Substitutions in an antibody Fv against an Acetobacter phage protein

The binder covers a largely helical, acid-rich surface of a phage protein from Acetobacter, centred on a tyrosine and a nearby aspartate. Every structure and outcome here comes from prediction, and none from experiment.

Target, possibly one domain of the protein: MSQPKESALVAQAFQSILEKSGQNCVTLPWADVYAIADRKHWTDKAHEETRYELHDRGITIGYGKHFVIVAKDEDFAPLKGASA

Starting Fv: VH: QVQLVQSGAEVVKPGASVKVSCKASGYTFTDQEIHWVRQAPGQGLEWIGSIYPKLDKTNYAQKFQGRATLTVDTSISTAYMELSRLRSDDTAVYYCTRRNWGRGRALDVWGKGTTVTVSS VL: DIVMTQTPLSLSVTPGQPASISCKSSQSPRDSGGNYVFSWYLQKPGQSPQSLIYKVSNRFSGVPDRFSGSGSGTDFTLKISRVEAEDVGVYYCGQSLYKRVTFGSGTKVEIK

The two are predicted to dock like this:
Amino acid sequence: MSQPKESALVAQAFQSILEKSGQNCVTLPWADVYAIADRKHWTDKAHEETRYELHDRGITIGYGKHFVIVAKDEDFAPLKGASA
Amino acid sequence: QVQLVQSGAEVVKPGASVKVSCKASGYTFTDQEIHWVRQAPGQGLEWIGSIYPKLDKTNYAQKFQGRATLTVDTSISTAYMELSRLRSDDTAVYYCTRRNWGRGRALDVWGKGTTVTVSS
Amino acid sequence: DIVMTQTPLSLSVTPGQPASISCKSSQSPRDSGGNYVFSWYLQKPGQSPQSLIYKVSNRFSGVPDRFSGSGSGTDFTLKISRVEAEDVGVYYCGQSLYKRVTFGSGTKVEIK
Repeated sequence: MSQPKESALVAQAFQSILEKSGQNCVTLPWADVYAIADRKHWTDKAHEETRYELHDRGITIGYGKHFVIVAKDEDFAPLKGASA
Repeated sequence: QVQLVQSGAEVVKPGASVKVSCKASGYTFTDQEIHWVRQAPGQGLEWIGSIYPKLDKTNYAQKFQGRATLTVDTSISTAYMELSRLRSDDTAVYYCTRRNWGRGRALDVWGKGTTVTVSS
Repeated sequence: DIVMTQTPLSLSVTPGQPASISCKSSQSPRDSGGNYVFSWYLQKPGQSPQSLIYKVSNRFSGVPDRFSGSGSGTDFTLKISRVEAEDVGVYYCGQSLYKRVTFGSGTKVEIK
């Protein structure tokens, strides 16, 4: 089974969650993220593939230690002092 | 300055293959997609496909699936387009271009083009 | 694939007069964030294409303000308020949504 198909379905699920929330940005506990992806592990490649699929939907994703952040890209502003 | 520098003109025979290079500079090569677009004499722009260097992930127009192969060498910031089983109607100028996620995913920087002439 | 239908195929314009180019897409090139992934390109004689406008209406750096883009849904327009000799070439609309790109057939703009 090809990786692009799995990542596209995961990205679609994140998009639906964001749209249903009515918010520009949501946070999800990792337990929900693992359930959405139907996985026990997220590799660096899976992180980047999901980001790649979401970017074409106008959505950015941030993988935190405790939570995952999903936001509409045009409304996301980087913090001052963060590396560029 | 962001630049895409393409390899020189090619004259090839029907049935052969051609490989065109596109060397990128002035930006982080792995952060943006490289797209390939061709233009036959007197005709419009025709999309061939794309490659995302960070993931080595490709997309092809249906017309070119099975004939075009897009690759990258990230160590030298270079993308390649190979087209096999060439026919006379493959005679065109072949462009590489960058799809810029920071400019609305537009094709914002274009190479000068590589003329490929298929003649018997 | 999203089909881009561009009209007219050619324009012959008296210098200083306006020009208008229409592009219709078979599906809206809008992402879920509300962004149109729709651009206009100009290919001057003997040159590679250059980007004029992204996201329907945003001019690239160095593009004169006599160029304006507009539209929504599936209908988009490029206007040149006063055509100059340097504006001669072929104009293409293009969409680049979802990692796939399609172009209109082009509009050749000439000076009378």

Numbering is sequential along each chain. Binder residues are marked heavy or light, and all others belong to the target. Initially, heavy E33, Y52, L55, K57 and W101 gather around target Y52, while heavy R99 and light K99 form salt bridges with target D56. Light CDR1 reaches target Q15, R57 and G58. Each mutant is built on and compared with the template, the best design so far.

1. Light G33Q is predicted to be beneficial. The glycine offers a backbone hydrogen bond to target R57. Glutamine instead hydrogen-bonds to target E19 and rests against G58, I59 and K72, probably filling space that glycine leaves empty. This mutant becomes the template.

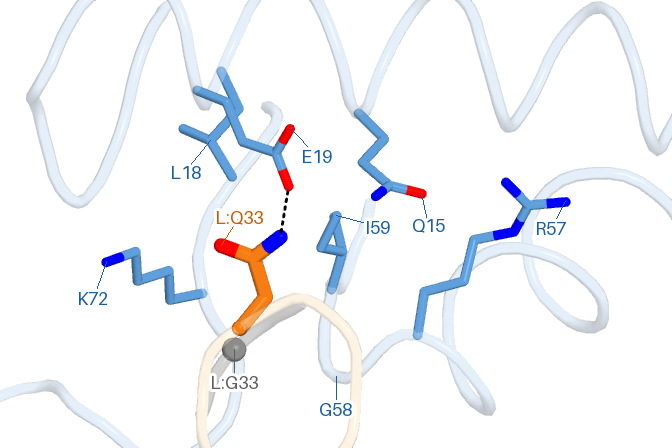
Light G33Q near target E19, R57, G58, I59 and K72, with the old side chain gray, the new one orange and target residues blue. Dashes in these pictures mark polar contacts in a single prediction; some don't hold up in repeat predictions, and the text doesn't count them.

2. The complex bearing heavy R105N is likely much looser than the template's. The arginine lies against target H55 and hydrogen-bonds to the backbone of H55 and D56. With the shorter, neutral asparagine, no reliable binding arrangement emerges, suggesting that this template depends on those contacts.

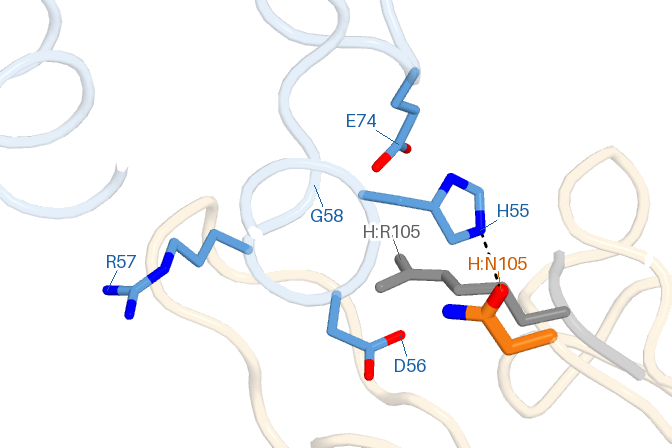
Heavy R105N near target H55 and D56.

3. With heavy R105N and light D31Y/N35R, predicted binding appears essentially unaffected. Heavy N105 only grazes target D56. However, light Y31 spreads over target D56, R57 and G58, where aspartate leaned only on R57, and hydrogen-bonds to Q15 and E74. Light R35 turns a marginal contact into a salt bridge with target D75. Together they apparently offset the loss of heavy R105, but the template stays.

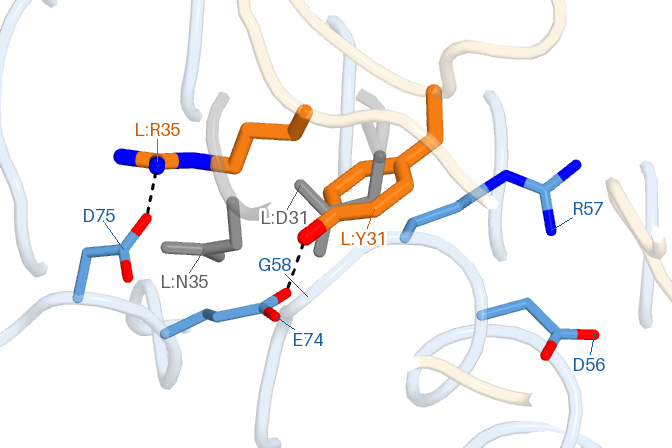
Light D31Y/N35R near target D56, R57, G58, E74 and D75.

4. Heavy L55M/R99D with light S32L reads as a large loss for predicted binding. In the template, heavy L55 contacts target E48, E49 and Y52, heavy R99 pairs with D56, and light S32 hydrogen-bonds to Q15 and the R57 backbone. The mutant cannot be placed with confidence. An aspartate facing target D56 plausibly causes repulsion, although no substitution is tested alone.

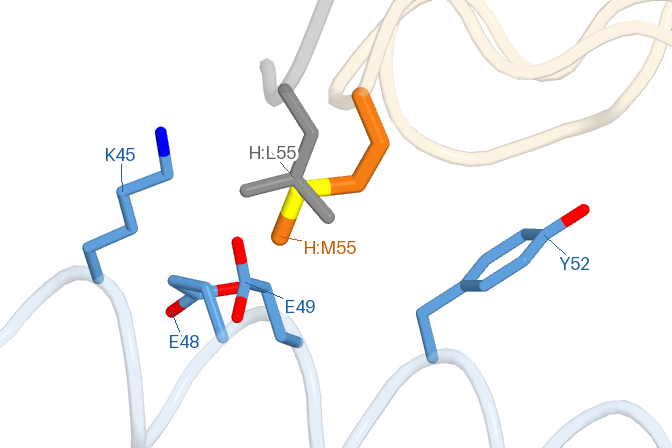
Heavy L55M near target E48, E49 and Y52.

5. If heavy R105N and light S32G/N35R are introduced, the target is expected to find a looser partner. Light R35 forms a salt bridge with target E74 and a hydrogen bond to the H55 backbone. These apparently fail to repay the hydrogen bonds given up by heavy R105 and light S32, whose replacements hardly reach the target.

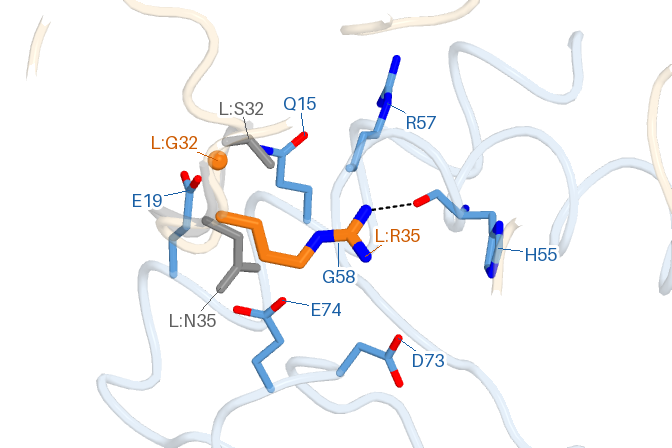
Light S32G/N35R near target Q15, E19, H55 and E74.

6. Light S32G/Q33G/Y98N is predicted to be detrimental. Both glycines make backbone hydrogen bonds to target R57, but the side-chain bonds to Q15 and E19 disappear, as does the glutamine's packing. In light CDR3, asparagine only brushes target D56, against which the tyrosine rested. The combined loss of side-chain contact is the likely cost.

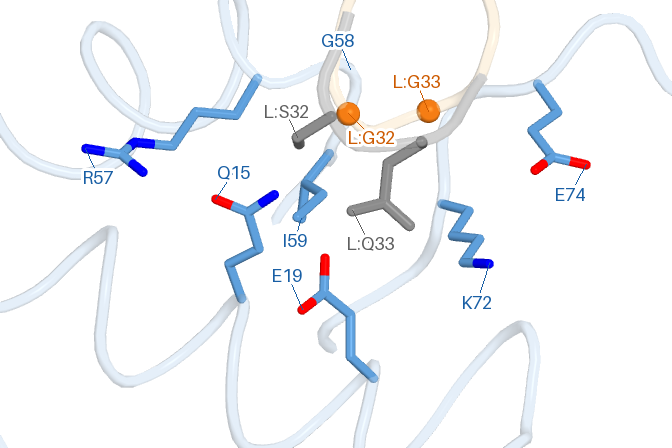
Light S32G/Q33G near target Q15, E19 and R57.

7. The complex bearing light Q33G/Y98N/K99H is likely looser. The substitutions remove the glutamine that bonds to target E19, the tyrosine that lies on D56, and the lysine that touches Y52 and pairs with D56. No dependable model of the complex results, so their separate effects are unknown.

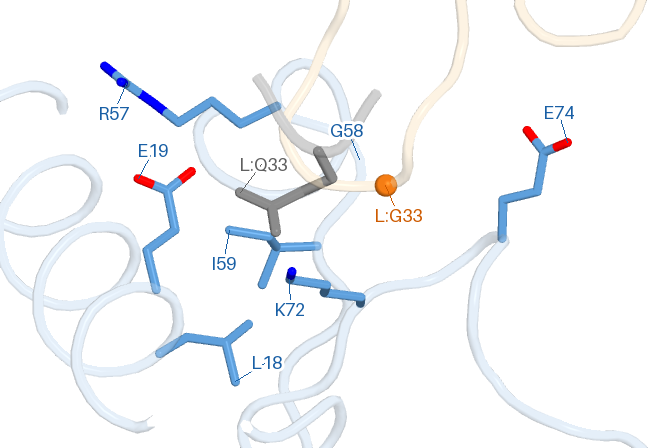
Light Q33G near target E19, G58, I59 and K72.

8. With light N35R alone, modelled binding appears diminished. The asparagine is barely within reach of target G58, E74 and D75. Arginine forms a salt bridge with D75 but also approaches the positive target K72, and hydrogen bonds from heavy Y52, heavy R105 and light S32 are lost. A new charge pair may not pay for disturbance elsewhere.

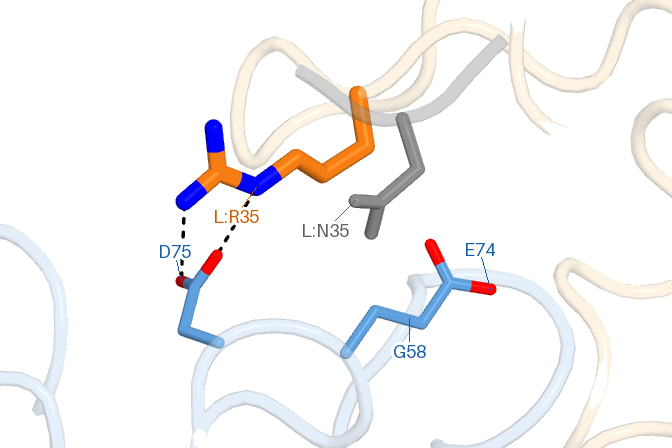
Light N35R near target G58, E74 and D75.

9. Heavy E33D with light Q33G/Y98N amounts to a predicted loss. Shortening heavy E33 withdraws a negative charge from beside target D56, and heavy K57 gains a salt bridge with E53. Yet light G33 reverts to a backbone bond with target R57, and light N98 scarcely meets D56. Every mutant so far containing light Q33G/Y98N falls behind, though the pair's effects are not separated.

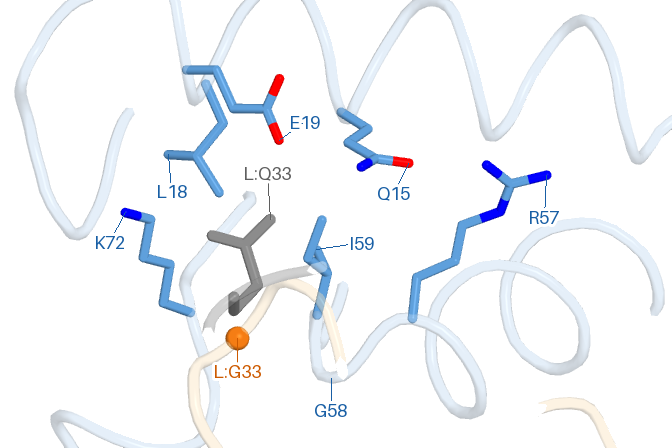
Light Q33G near target E19, R57 and G58.

10. If heavy Y52K is introduced, the Fv is expected to be a far looser partner. The CDR2 tyrosine packs against the target's own Y52 and hydrogen-bonds to E48. Lysine yields no credible pose despite the acidic surroundings, suggesting that a flexible positive chain cannot replace the ring.

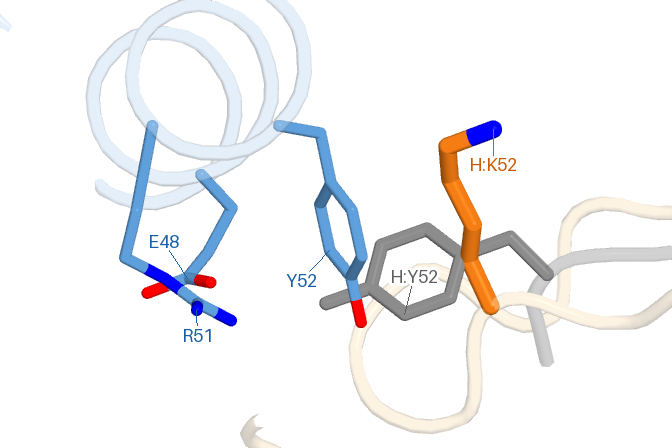
Heavy Y52K near target E48, R51 and Y52.

11. Light S32G/N35R is predicted to be detrimental. Light R35 forms salt bridges with target E74 and D75, and light K55 also pairs with D75. Meanwhile, glycine gives up the serine's hydrogen bonds, heavy Y52 loses its bond to target E48, and heavy R105 leaves H55. Added charge pairs again seem insufficient.

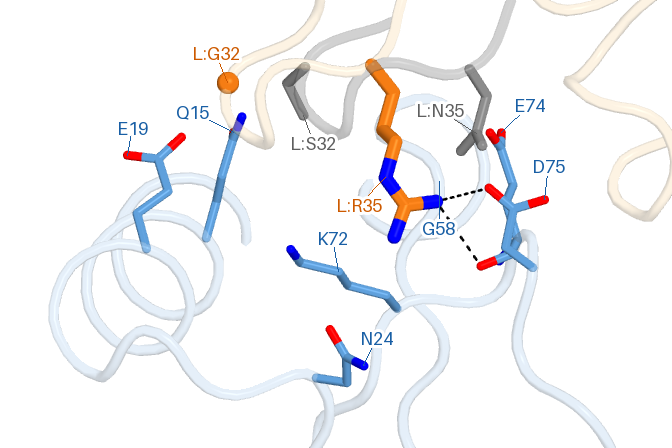
Light S32G/N35R near target Q15, E19, E74 and D75.

12. The complex bearing heavy K54N is likely looser. This CDR2 lysine lies against target E48, though also near the positive R51. With asparagine, the placement of the Fv becomes uncertain. The lysine's reach or charge may help beside the glutamate, but the contacts do not settle this.

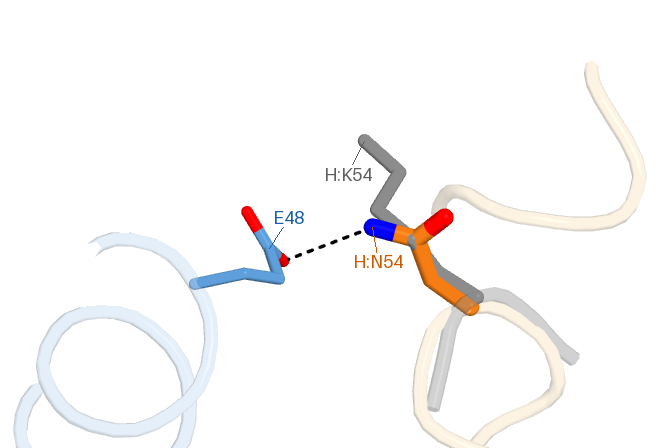
Heavy K54N near target E48.

13. With light D31Y/S32G/N35R, predicted binding appears enhanced. Where aspartate only leaned on target R57, light Y31 covers D56 and R57, hydrogen-bonds to D56, and bonds through its backbone to Q15. Light R35 pairs with target D75, while light G32 forgoes the serine's bonds. Only light D31Y distinguishes this design from mutant 11, so it earns the credit in this setting, probably by exchanging a negative charge for a broad ring on an acidic surface. This mutant becomes the template.

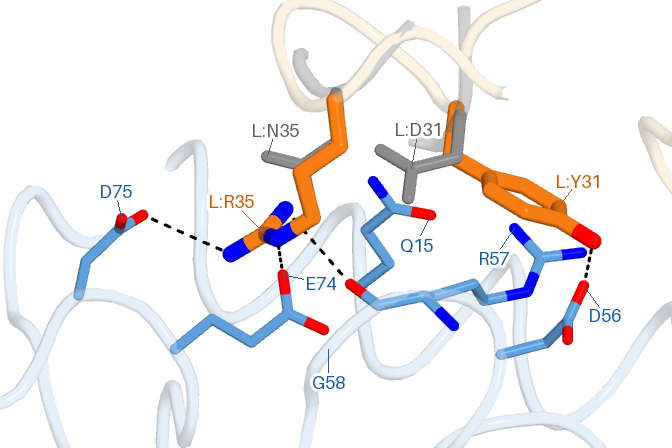
Light D31Y/N35R near target Q15, D56, R57 and D75, with the old binder laid onto the new pose.

14. Heavy G102N with light K99H is a predicted gain. Histidine keeps the lysine's packing against target Y52 and D56 and replaces a salt bridge to E53 with hydrogen bonds to Y52 and E53. Heavy position 102 makes no lasting target contact before or after, though it could shape CDR3. Neither substitution can be credited alone, and light K99H also occurs in the weaker mutant 7. Both join the template.

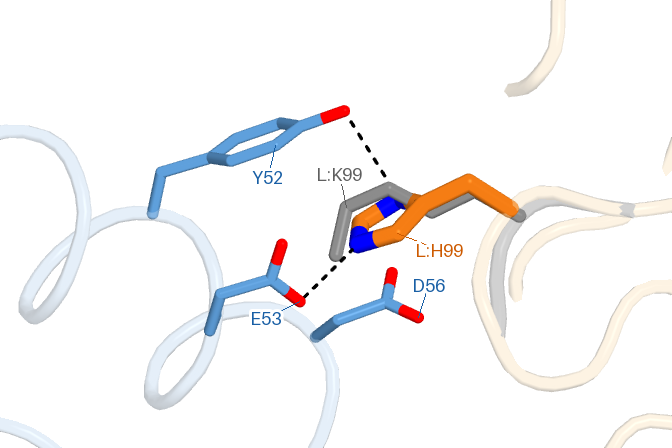
Light K99H near target Y52, E53 and D56.

15. If heavy R99K/R105N is introduced, the target is expected to find a roughly unchanged partner. Heavy K99 preserves the salt bridge to target D56. Heavy N105 loses the arginine's salt bridges to D56 and E74 but still packs and hydrogen-bonds at D56. As in mutant 3, heavy R105 seems dispensable in a design containing light Y31 and R35. The template is retained.

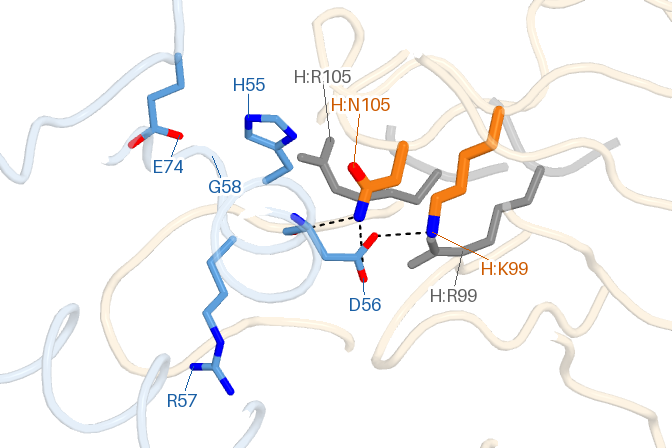
Heavy R99K/R105N near target H55, D56 and E74.

16. Heavy L55V with light Y31F is predicted to be strongly detrimental. Valine loses the leucine's contact with target Y52 and sits against K45, E48 and E49. Phenylalanine, lacking the hydroxyl, rests on target R57, G58 and E74 without the tyrosine's bonds to D56 and Q15. Light Q33 also leaves target E19. Either substitution could be responsible.

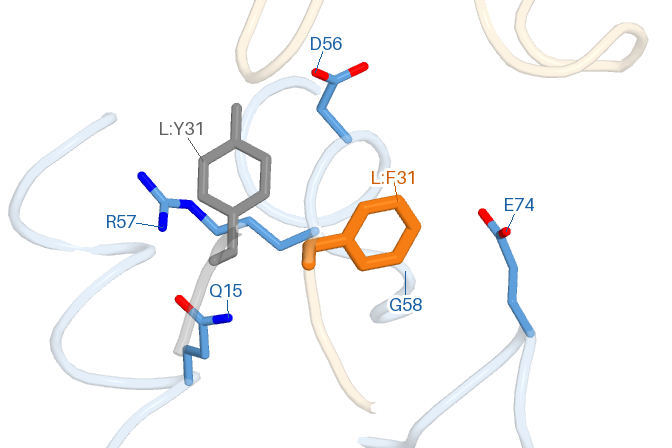
Light Y31F near target D56, R57, G58 and E74.

17. The complex bearing light Y31Q/G32N is likely much looser. Glutamine hydrogen-bonds to the target D56 backbone but lacks the ring's packing on D56 and R57, and asparagine, like the glycine, makes only glancing contact. The Fv shifts, and light Q33 parts from target E19. Loss of the ring is a plausible cause, though not isolated here.

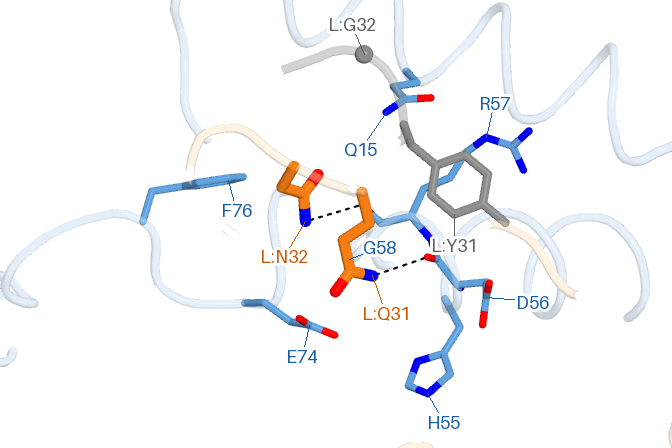
Light Y31Q/G32N near target Q15, D56 and R57.

18. With light Y31K, modelled binding appears greatly diminished. Lysine places a positive charge against target R57 and loses the tyrosine's contacts with D56 and Q15. Heavy W101 also loses its packing on target Y52 and its bond to D56. Repulsion and the missing ring probably both contribute.

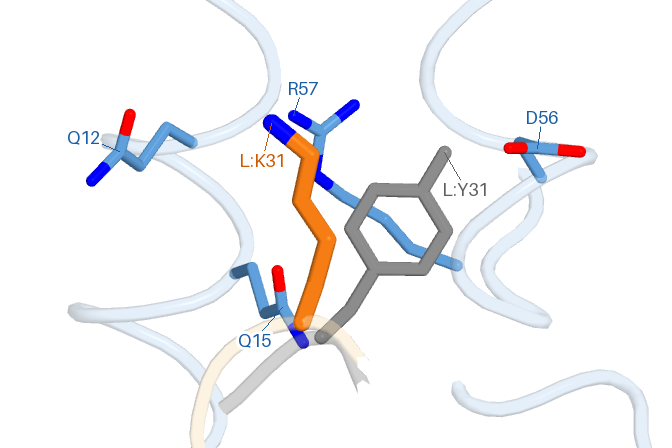
Light Y31K near target Q15, D56 and R57.

The best design is mutant 14, carrying heavy G102N and light D31Y/S32G/G33Q/N35R/K99H. It is predicted to bind far better than the starting Fv, with moderate confidence in the modelled interface.

Final Fv: VH: QVQLVQSGAEVVKPGASVKVSCKASGYTFTDQEIHWVRQAPGQGLEWIGSIYPKLDKTNYAQKFQGRATLTVDTSISTAYMELSRLRSDDTAVYYCTRRNWNRGRALDVWGKGTTVTVSS VL: DIVMTQTPLSLSVTPGQPASISCKSSQSPRYGQGRYVFSWYLQKPGQSPQSLIYKVSNRFSGVPDRFSGSGSGTDFTLKISRVEAEDVGVYYCGQSLYHRVTFGSGTKVEIK

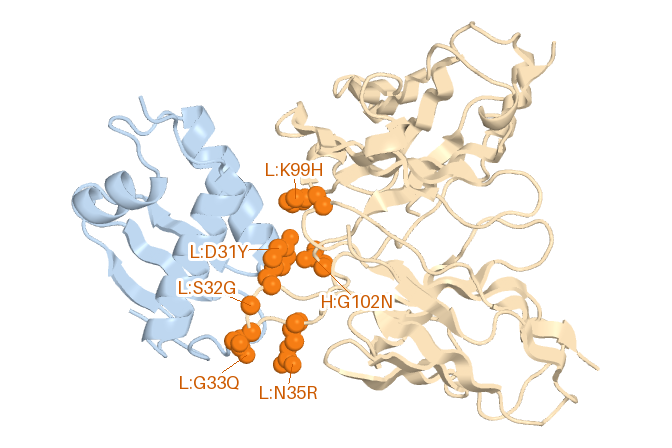
The final complex, with the target pale blue, the binder pale orange and side chains that differ from the start as orange spheres.

The predictions favor a binder that encloses target Y52 and D56. Around target Y52, they favor an aromatic ring at heavy 52, supported by heavy L55 and W101 and by the hydrogen bonds of light H99. Target D56 is well matched by a positive side chain at heavy 99, either arginine or lysine, and by tyrosine at light 31, which both packs and hydrogen-bonds. Glutamine at light 33 extends the interface to target E19. Light R35 reaches target D75 but is unfavorable on its own, and heavy R105 gives way to asparagine without predicted cost only in designs carrying light Y31 and R35.

The predictions argue against lysine at light 31 or heavy 52, asparagine at heavy 54 and, less certainly, an acid at heavy 99 or the light Q33G/Y98N pair. Acidic as this surface is, they favor rings and well-placed hydrogen bonds over simply adding positive charge.